# Reading a Helical Binder Against a KTSC Domain

The target is a KTSC domain-containing protein from an uncultured *Acetatifactor* species.

Target sequence: MQESESTQEKEDGTIRHISFYSGIIQTMGYDPQYALLEIRLVGDGKVRQYSDVPEETWYHLRESYHPDTYYRRHICGCYKEYVVLEGSA

Starting binder, a 65-residue minibinder: SMRRRKYEKQLKALVEESKKKAETAEELSLFRSKYNAANNALNAGASDEEVERLISEFRSVVEAA

Backbone model:
């Protein structure tokens, strides 16, 4: 169950995040120009980016009744992943 | 407009090239920052000189990658 949802807007080209408390997702955002999905995980707080994610997949994740399962099944291992080690906003 | 379409085509080509070249989140962040600077200037009605300068900066970092 999602307990809160907020939009964070950043100027310098950072991806806007919404709060999305699933079991494993803390916040997430999407850049449609780069088709880049960005997810901050609850456990380690690391930010992961996934490239070439269709915009419709972003919306399906947001609408999923089981977002942890959707992320594990349809995002992890399905797209090129970049791990943001430092400097995440 | 024809001016906007011209610059948007150049930016789209650079975005696609930058996505293929990016190996790290840091590189991708730099590319996206340069894209946003140029695109924001274009949308704000900046001069051709300013938009072209920003596109040149974007191209430079993509080519250096």

Every structure and every outcome described here was computed by a model; none was measured in an experiment.

## The loop and the first helix

Round 1 put isoleucine in place of Glu23, in the loop between the binder's first two helices. In the parent, here the starting design, Glu23 made only marginal contact with the target's Tyr82. The replacement underperformed in silico, and the parent was kept. Ile23 touched Tyr82 just as lightly as the glutamate had, so the contacts do not explain the drop.

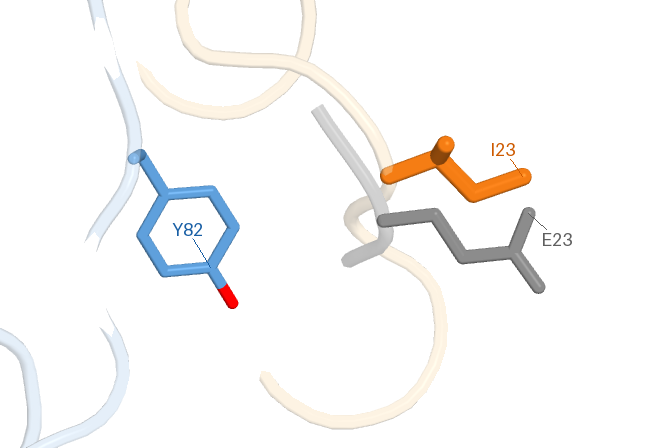
Close-up of isoleucine in place of Glu23, with the old side chain gray, the new one orange and the target's Tyr82 blue. Dashes in these pictures mark polar contacts in a single prediction; the text follows the consensus of the predictions, so the two can differ.

Round 2 turned to the first helix, with glutamate in place of Lys19. The lysine lay against the target's Tyr34 and formed a salt bridge with the target's Asp52. With the replacement, the design was much less likely to bind, by the model, and the parent stayed. No reliable placement emerged from which to read new contacts. The likely reason is charge: a glutamate here would meet Asp52 with repulsion where the lysine had attraction.

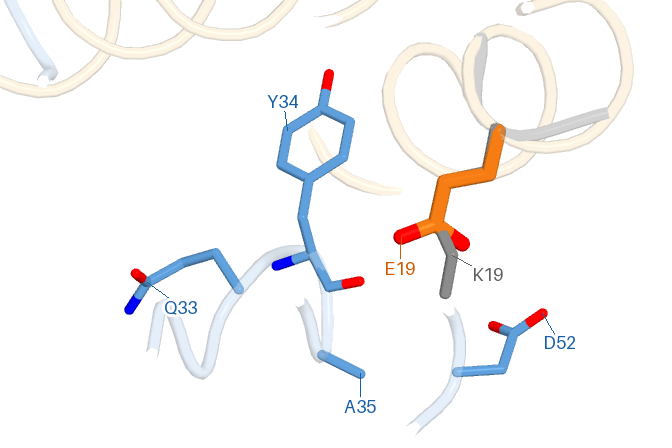
Close-up of glutamate in place of Lys19, laid onto the earlier design's pose, with the target's Gln33, Tyr34, Ala35 and Asp52.

Round 3 placed lysine in place of Val15, also on the first helix. The valine's one contact was with the target's Tyr34. Predicted binding improved, and the Lys15 design became the parent. The new side chain still lay against Tyr34 and added a hydrogen bond to the backbone of the target's Gln33, while the binder's Ala22 now packed on Tyr82. The added polar contact probably helped, since valine's side chain cannot form a hydrogen bond.

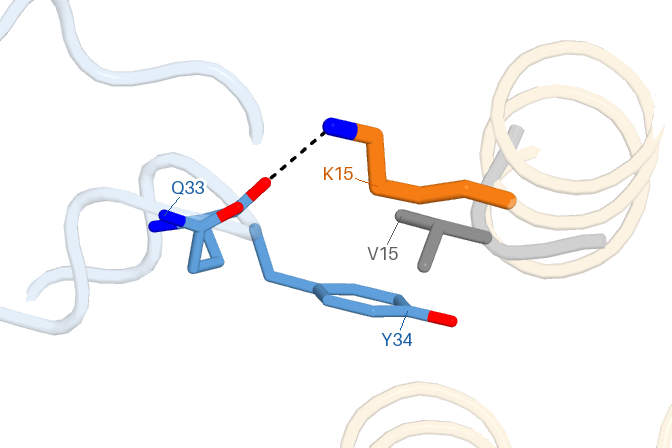
Close-up of lysine in place of Val15, with the target's Gln33 and Tyr34.

## The middle of the second helix

Round 4 put isoleucine in place of Arg32. In the parent this arginine formed a salt bridge with the target's Asp31 and packed against Ile15, Asp31, Tyr34 and Leu36. The modelled interface deteriorated badly, to the point that no dependable pose remained, and the parent was retained. Isoleucine can pack but carries no charge, so Asp31 was probably left without its partner.

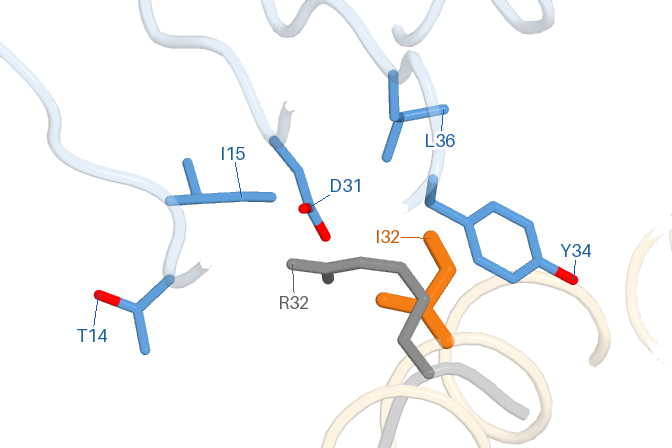
Close-up of isoleucine in place of Arg32, with the target's Thr14, Ile15, Asp31, Tyr34 and Leu36.

Round 5 moved to Leu28 and replaced it with arginine. The leucine sat among the target's Tyr34, Leu36 and Tyr82, a largely greasy setting. By the model, the arginine version was far less likely to bind; it was dropped, and its pose was too uncertain to interpret. A charged side chain probably pays a high price for being buried among such neighbors.

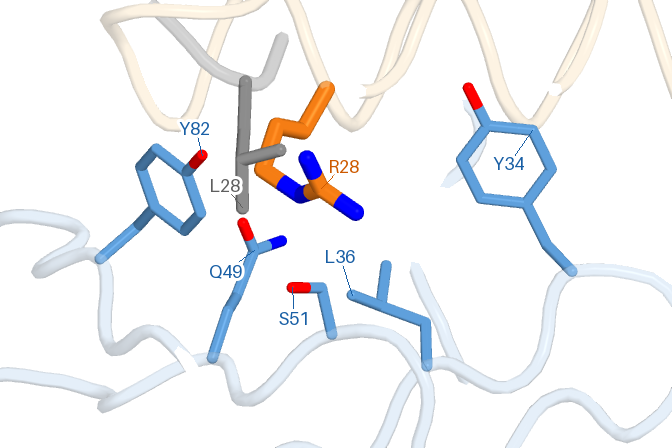
Close-up of arginine in place of Leu28, with the target's Tyr34, Leu36, Gln49, Ser51 and Tyr82.

Round 6 came back to Arg32, this time with glutamate in its place. The parent's arginine had the same contacts as before, including the salt bridge with Asp31. Predicted binding was sharply reduced, and the parent remained. Again the model offered no trustworthy placement. Glutamate reverses the charge, so repulsion from Asp31 is a plausible cause.

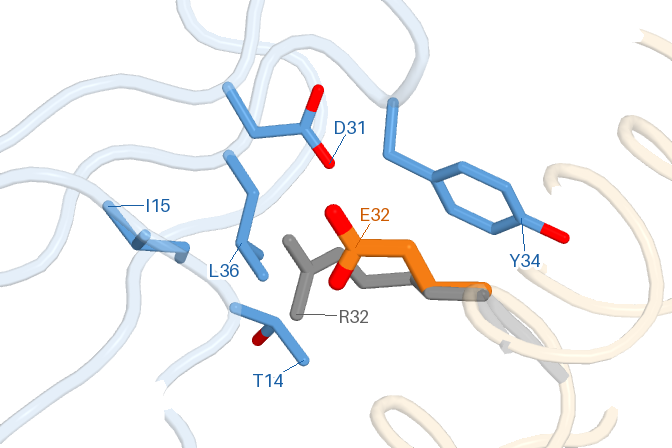
Close-up of glutamate in place of Arg32, laid onto the earlier design's pose, with the target's Thr14, Ile15, Asp31, Tyr34 and Leu36.

Round 7 tried valine in place of Ala25, near the start of the second helix, where the alanine packed on the target's Val84. The replacement underperformed its parent in silico and was not carried forward. Val25 kept Val84 and also reached Tyr82, but the backbone hydrogen bond from the binder's Ala22 to Tyr82 disappeared. The extra bulk may have disturbed the neighboring loop, costing more than the added packing returned.

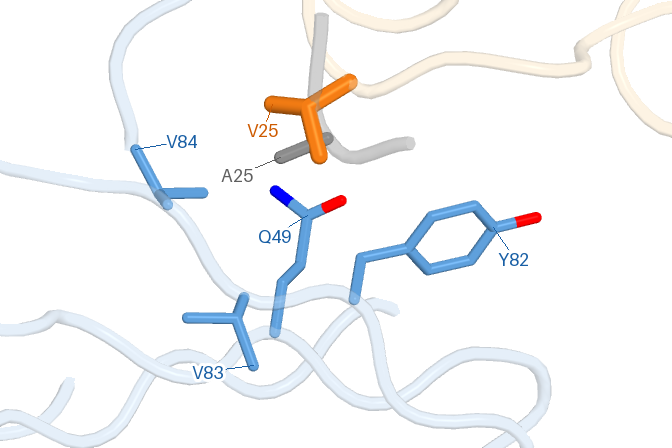
Close-up of valine in place of Ala25, with the target's Gln49, Tyr82, Val83 and Val84.

Round 8 set tryptophan in place of Leu28, which in the parent still packed on Tyr34, Leu36 and Tyr82. Predicted binding was reduced, and the leucine stayed. Trp28 held all three contacts and added Ser51, and a few new contacts appeared elsewhere, among them a hydrogen bond from Lys15 to Gln33. Yet Lys19 lost its salt bridge with Asp52, and Ala22 lost its backbone hydrogen bonds to Lys80 and Tyr82. Tryptophan is probably too large to fit here without disturbing its surroundings.

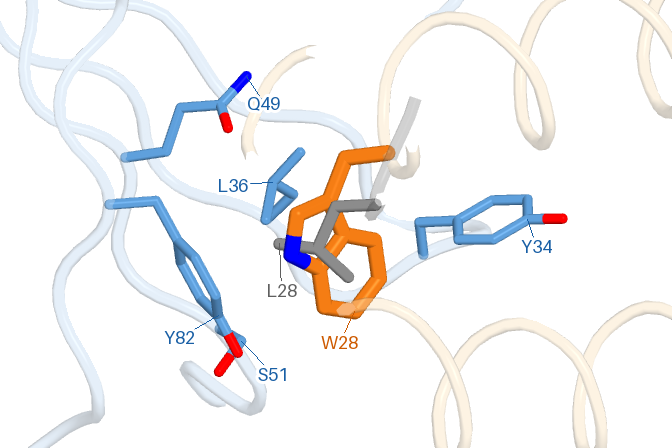
Close-up of tryptophan in place of Leu28, with the target's Tyr34, Leu36, Gln49, Ser51 and Tyr82.

Round 9 exchanged Phe31 for another aromatic residue, tryptophan. The phenylalanine only grazed the target's Tyr34. The modelled interface deteriorated, though not drastically, and the parent held its place. Trp31 grazed Tyr34 in the same way, so the contacts give no reason for the loss.

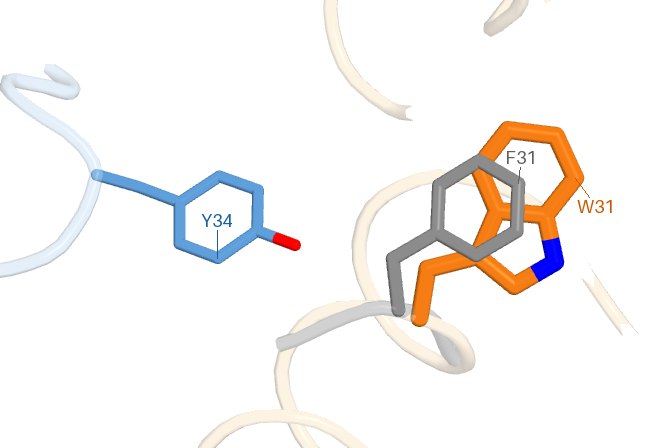
Close-up of tryptophan in place of Phe31, with the target's Tyr34.

Round 10 put isoleucine in place of the same Phe31, with its slight contact to Tyr34. This design was much less likely to bind, by the model, and the phenylalanine was kept. Ile31 actually packed more firmly on Tyr34, but the binder's Lys19 lost its own packing there. That trade may have contributed, although it hardly seems enough to account for so large a fall.

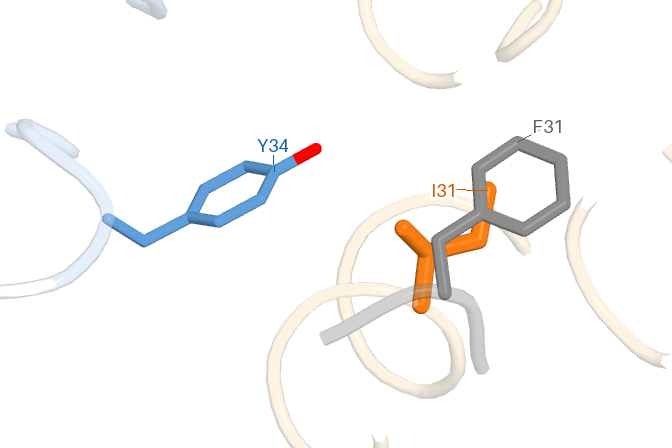
Close-up of isoleucine in place of Phe31, with the target's Tyr34.

## Farther along the second helix, and Leu28

Round 11 introduced tryptophan in place of Tyr35. The tyrosine packed on the target's Gln33 and Tyr34 and formed a hydrogen bond to Gln33. Predicted binding was essentially unchanged, and the parent was kept. Trp35 preserved the packing on both residues without the hydrogen bond, which suggests that this bond contributed little or that the larger ring made up for it.

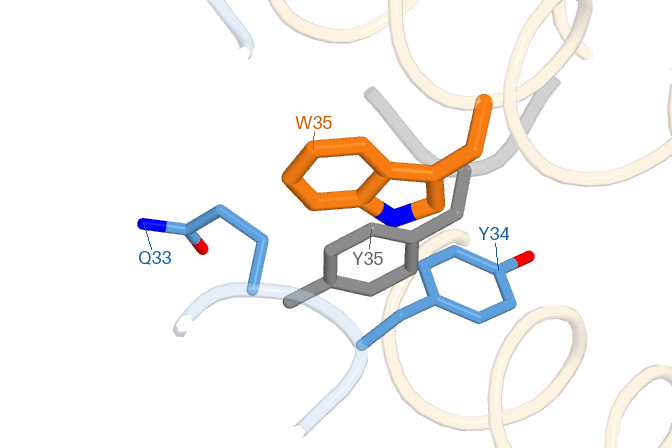
Close-up of tryptophan in place of Tyr35, with the target's Gln33 and Tyr34.

Round 12 tested glutamine in place of Leu28, whose packing on Tyr34, Leu36 and Tyr82 was intact in the parent. The replacement fell far behind its parent in silico and was discarded, with no pose firm enough to describe. Glutamine is uncharged but polar, and its amide group was probably a poor match for this greasy setting.

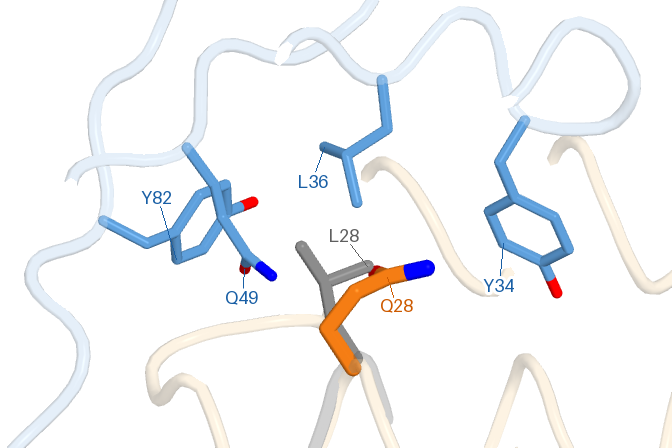
Close-up of glutamine in place of Leu28, laid onto the earlier design's pose, with the target's Tyr34, Leu36, Gln49 and Tyr82.

Round 13 placed histidine in place of Tyr35, which still had its packing on Gln33 and Tyr34 and its hydrogen bond to Gln33. The new design outperformed the old in silico and took over as the parent. His35 kept the packing but not the hydrogen bond, and Arg32 no longer packed on Leu36. The contacts therefore do not show where the gain came from; they show only that an aromatic ring still covered Gln33 and Tyr34.

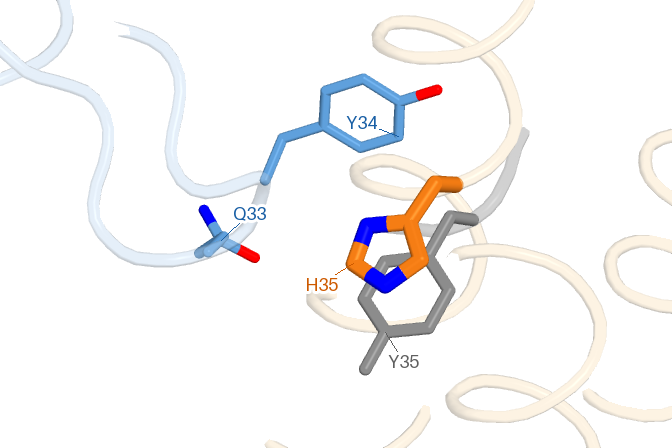
Close-up of histidine in place of Tyr35, with the target's Gln33 and Tyr34.

Round 14 put alanine in place of Ser29, a second-helix residue with no lasting contact to the target. The model saw practically no difference, and the parent stayed. Ala29 made no steady contact either, which fits a position that plays little direct part in the interface.

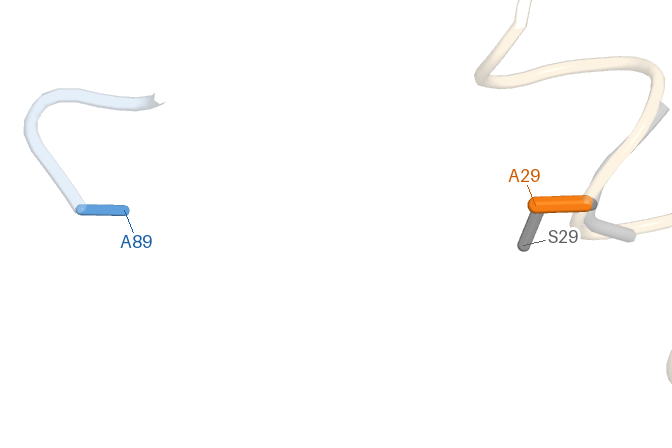
Close-up of alanine in place of Ser29, with the target's Ala89.

## The loop, the arginine and the first helix

Round 15 set leucine in place of Thr24, a loop residue that only brushed the target's Tyr82. Predicted binding was greatly reduced, and the threonine was retained. The model could not settle on a convincing pose, and so slight an original contact does not explain so large an effect.

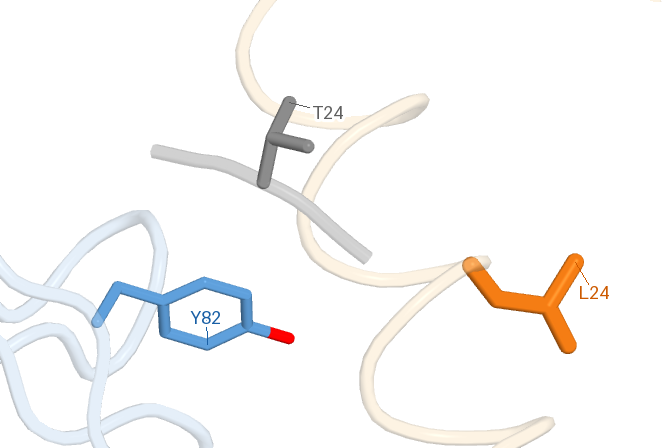
Close-up of leucine in place of Thr24, laid onto the earlier design's pose, with the target's Tyr82.

Round 16 put leucine in place of Arg32. In this parent the arginine formed salt bridges with the target's Glu9 and Asp31, a hydrogen bond to the backbone of Gly13, and packing on Ile15, Asp31 and Tyr34. The modelled interface deteriorated severely, and the arginine stayed. Leu32 packed on Ile15, Tyr34 and Leu36, but the charged and hydrogen-bonded contacts were gone, as was a hydrogen bond from the binder's Asn36 to Glu9. Greasy packing alone probably could not replace a positive charge beside two acids.

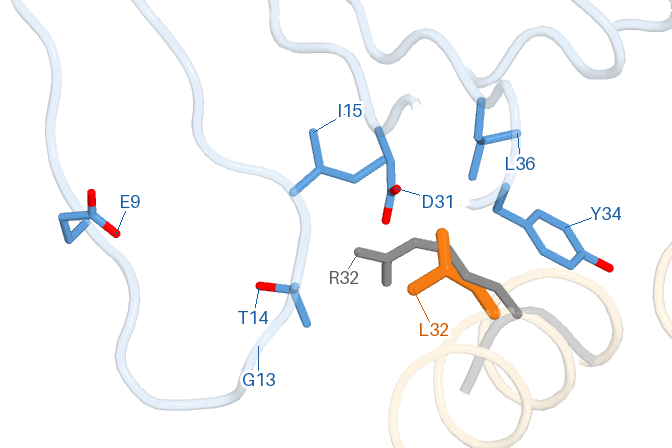
Close-up of leucine in place of Arg32, with the target's Glu9, Gly13, Thr14, Ile15, Asp31, Tyr34 and Leu36.

Round 17 placed histidine in place of Lys19. The lysine packed on the target's Tyr34 and Asp52, formed a salt bridge with Asp52 and made a hydrogen bond to the backbone of Tyr34. The histidine version was more likely to bind, by the model, and was carried forward. His19 kept the packing and the hydrogen bond and added contact with Ser51, though the salt bridge was no longer seen. The binder's Glu16 also no longer sat close to Asp52, so less repulsion between like charges may have helped.

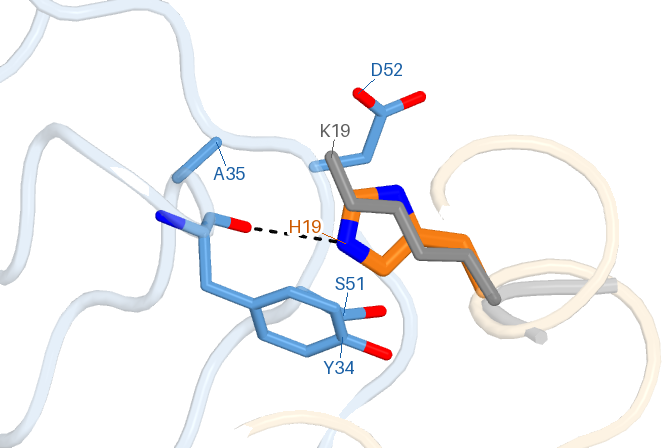
Close-up of histidine in place of Lys19, with the target's Tyr34, Ala35, Ser51 and Asp52.

## The finished interface

The best design overall was the one from round 17, carrying Lys15, His19 and His35. By the model, it was far more likely to bind than the starting design.

Final binder sequence: SMRRRKYEKQLKALKEESHKKAETAEELSLFRSKHNAANNALNAGASDEEVERLISEFRSVVEAA

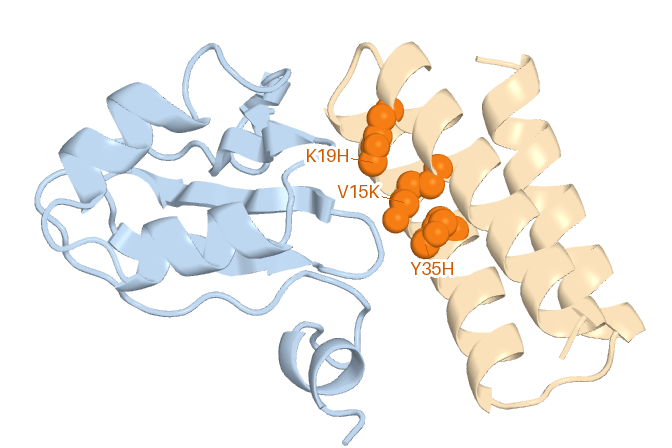
The whole final complex, with the target pale blue, the binder pale orange and the side chains that differ from the start shown as orange spheres.

## What this target wants from a binder

The predictions favor a greasy center with polar and charged contacts around it. At position 28, leucine suits the target's Tyr34, Leu36 and Tyr82; arginine and glutamine were much worse, and the bulkier tryptophan was also worse. At position 32, arginine is strongly favored beside Glu9 and Asp31, since isoleucine, leucine and glutamate all fell far short.

On the first helix, position 15 favors lysine over valine. Position 19 accepts lysine, does better with histidine, and should not carry a negative charge toward Asp52. A formal salt bridge there seems less important than avoiding repulsion.

Position 35 favors an aromatic ring over Gln33 and Tyr34, with histidine ahead of tyrosine and tryptophan, though no non-aromatic residue was tried. Phenylalanine is preferred at position 31 and small alanine at position 25. In the loop, Glu23 and Thr24 are best left alone, for reasons the contacts do not reveal, while position 29 tolerates either serine or alanine. The final model also shows Asn36, Asn39 and Asn40 forming hydrogen bonds with the target, but none of them was replaced, so their importance remains open.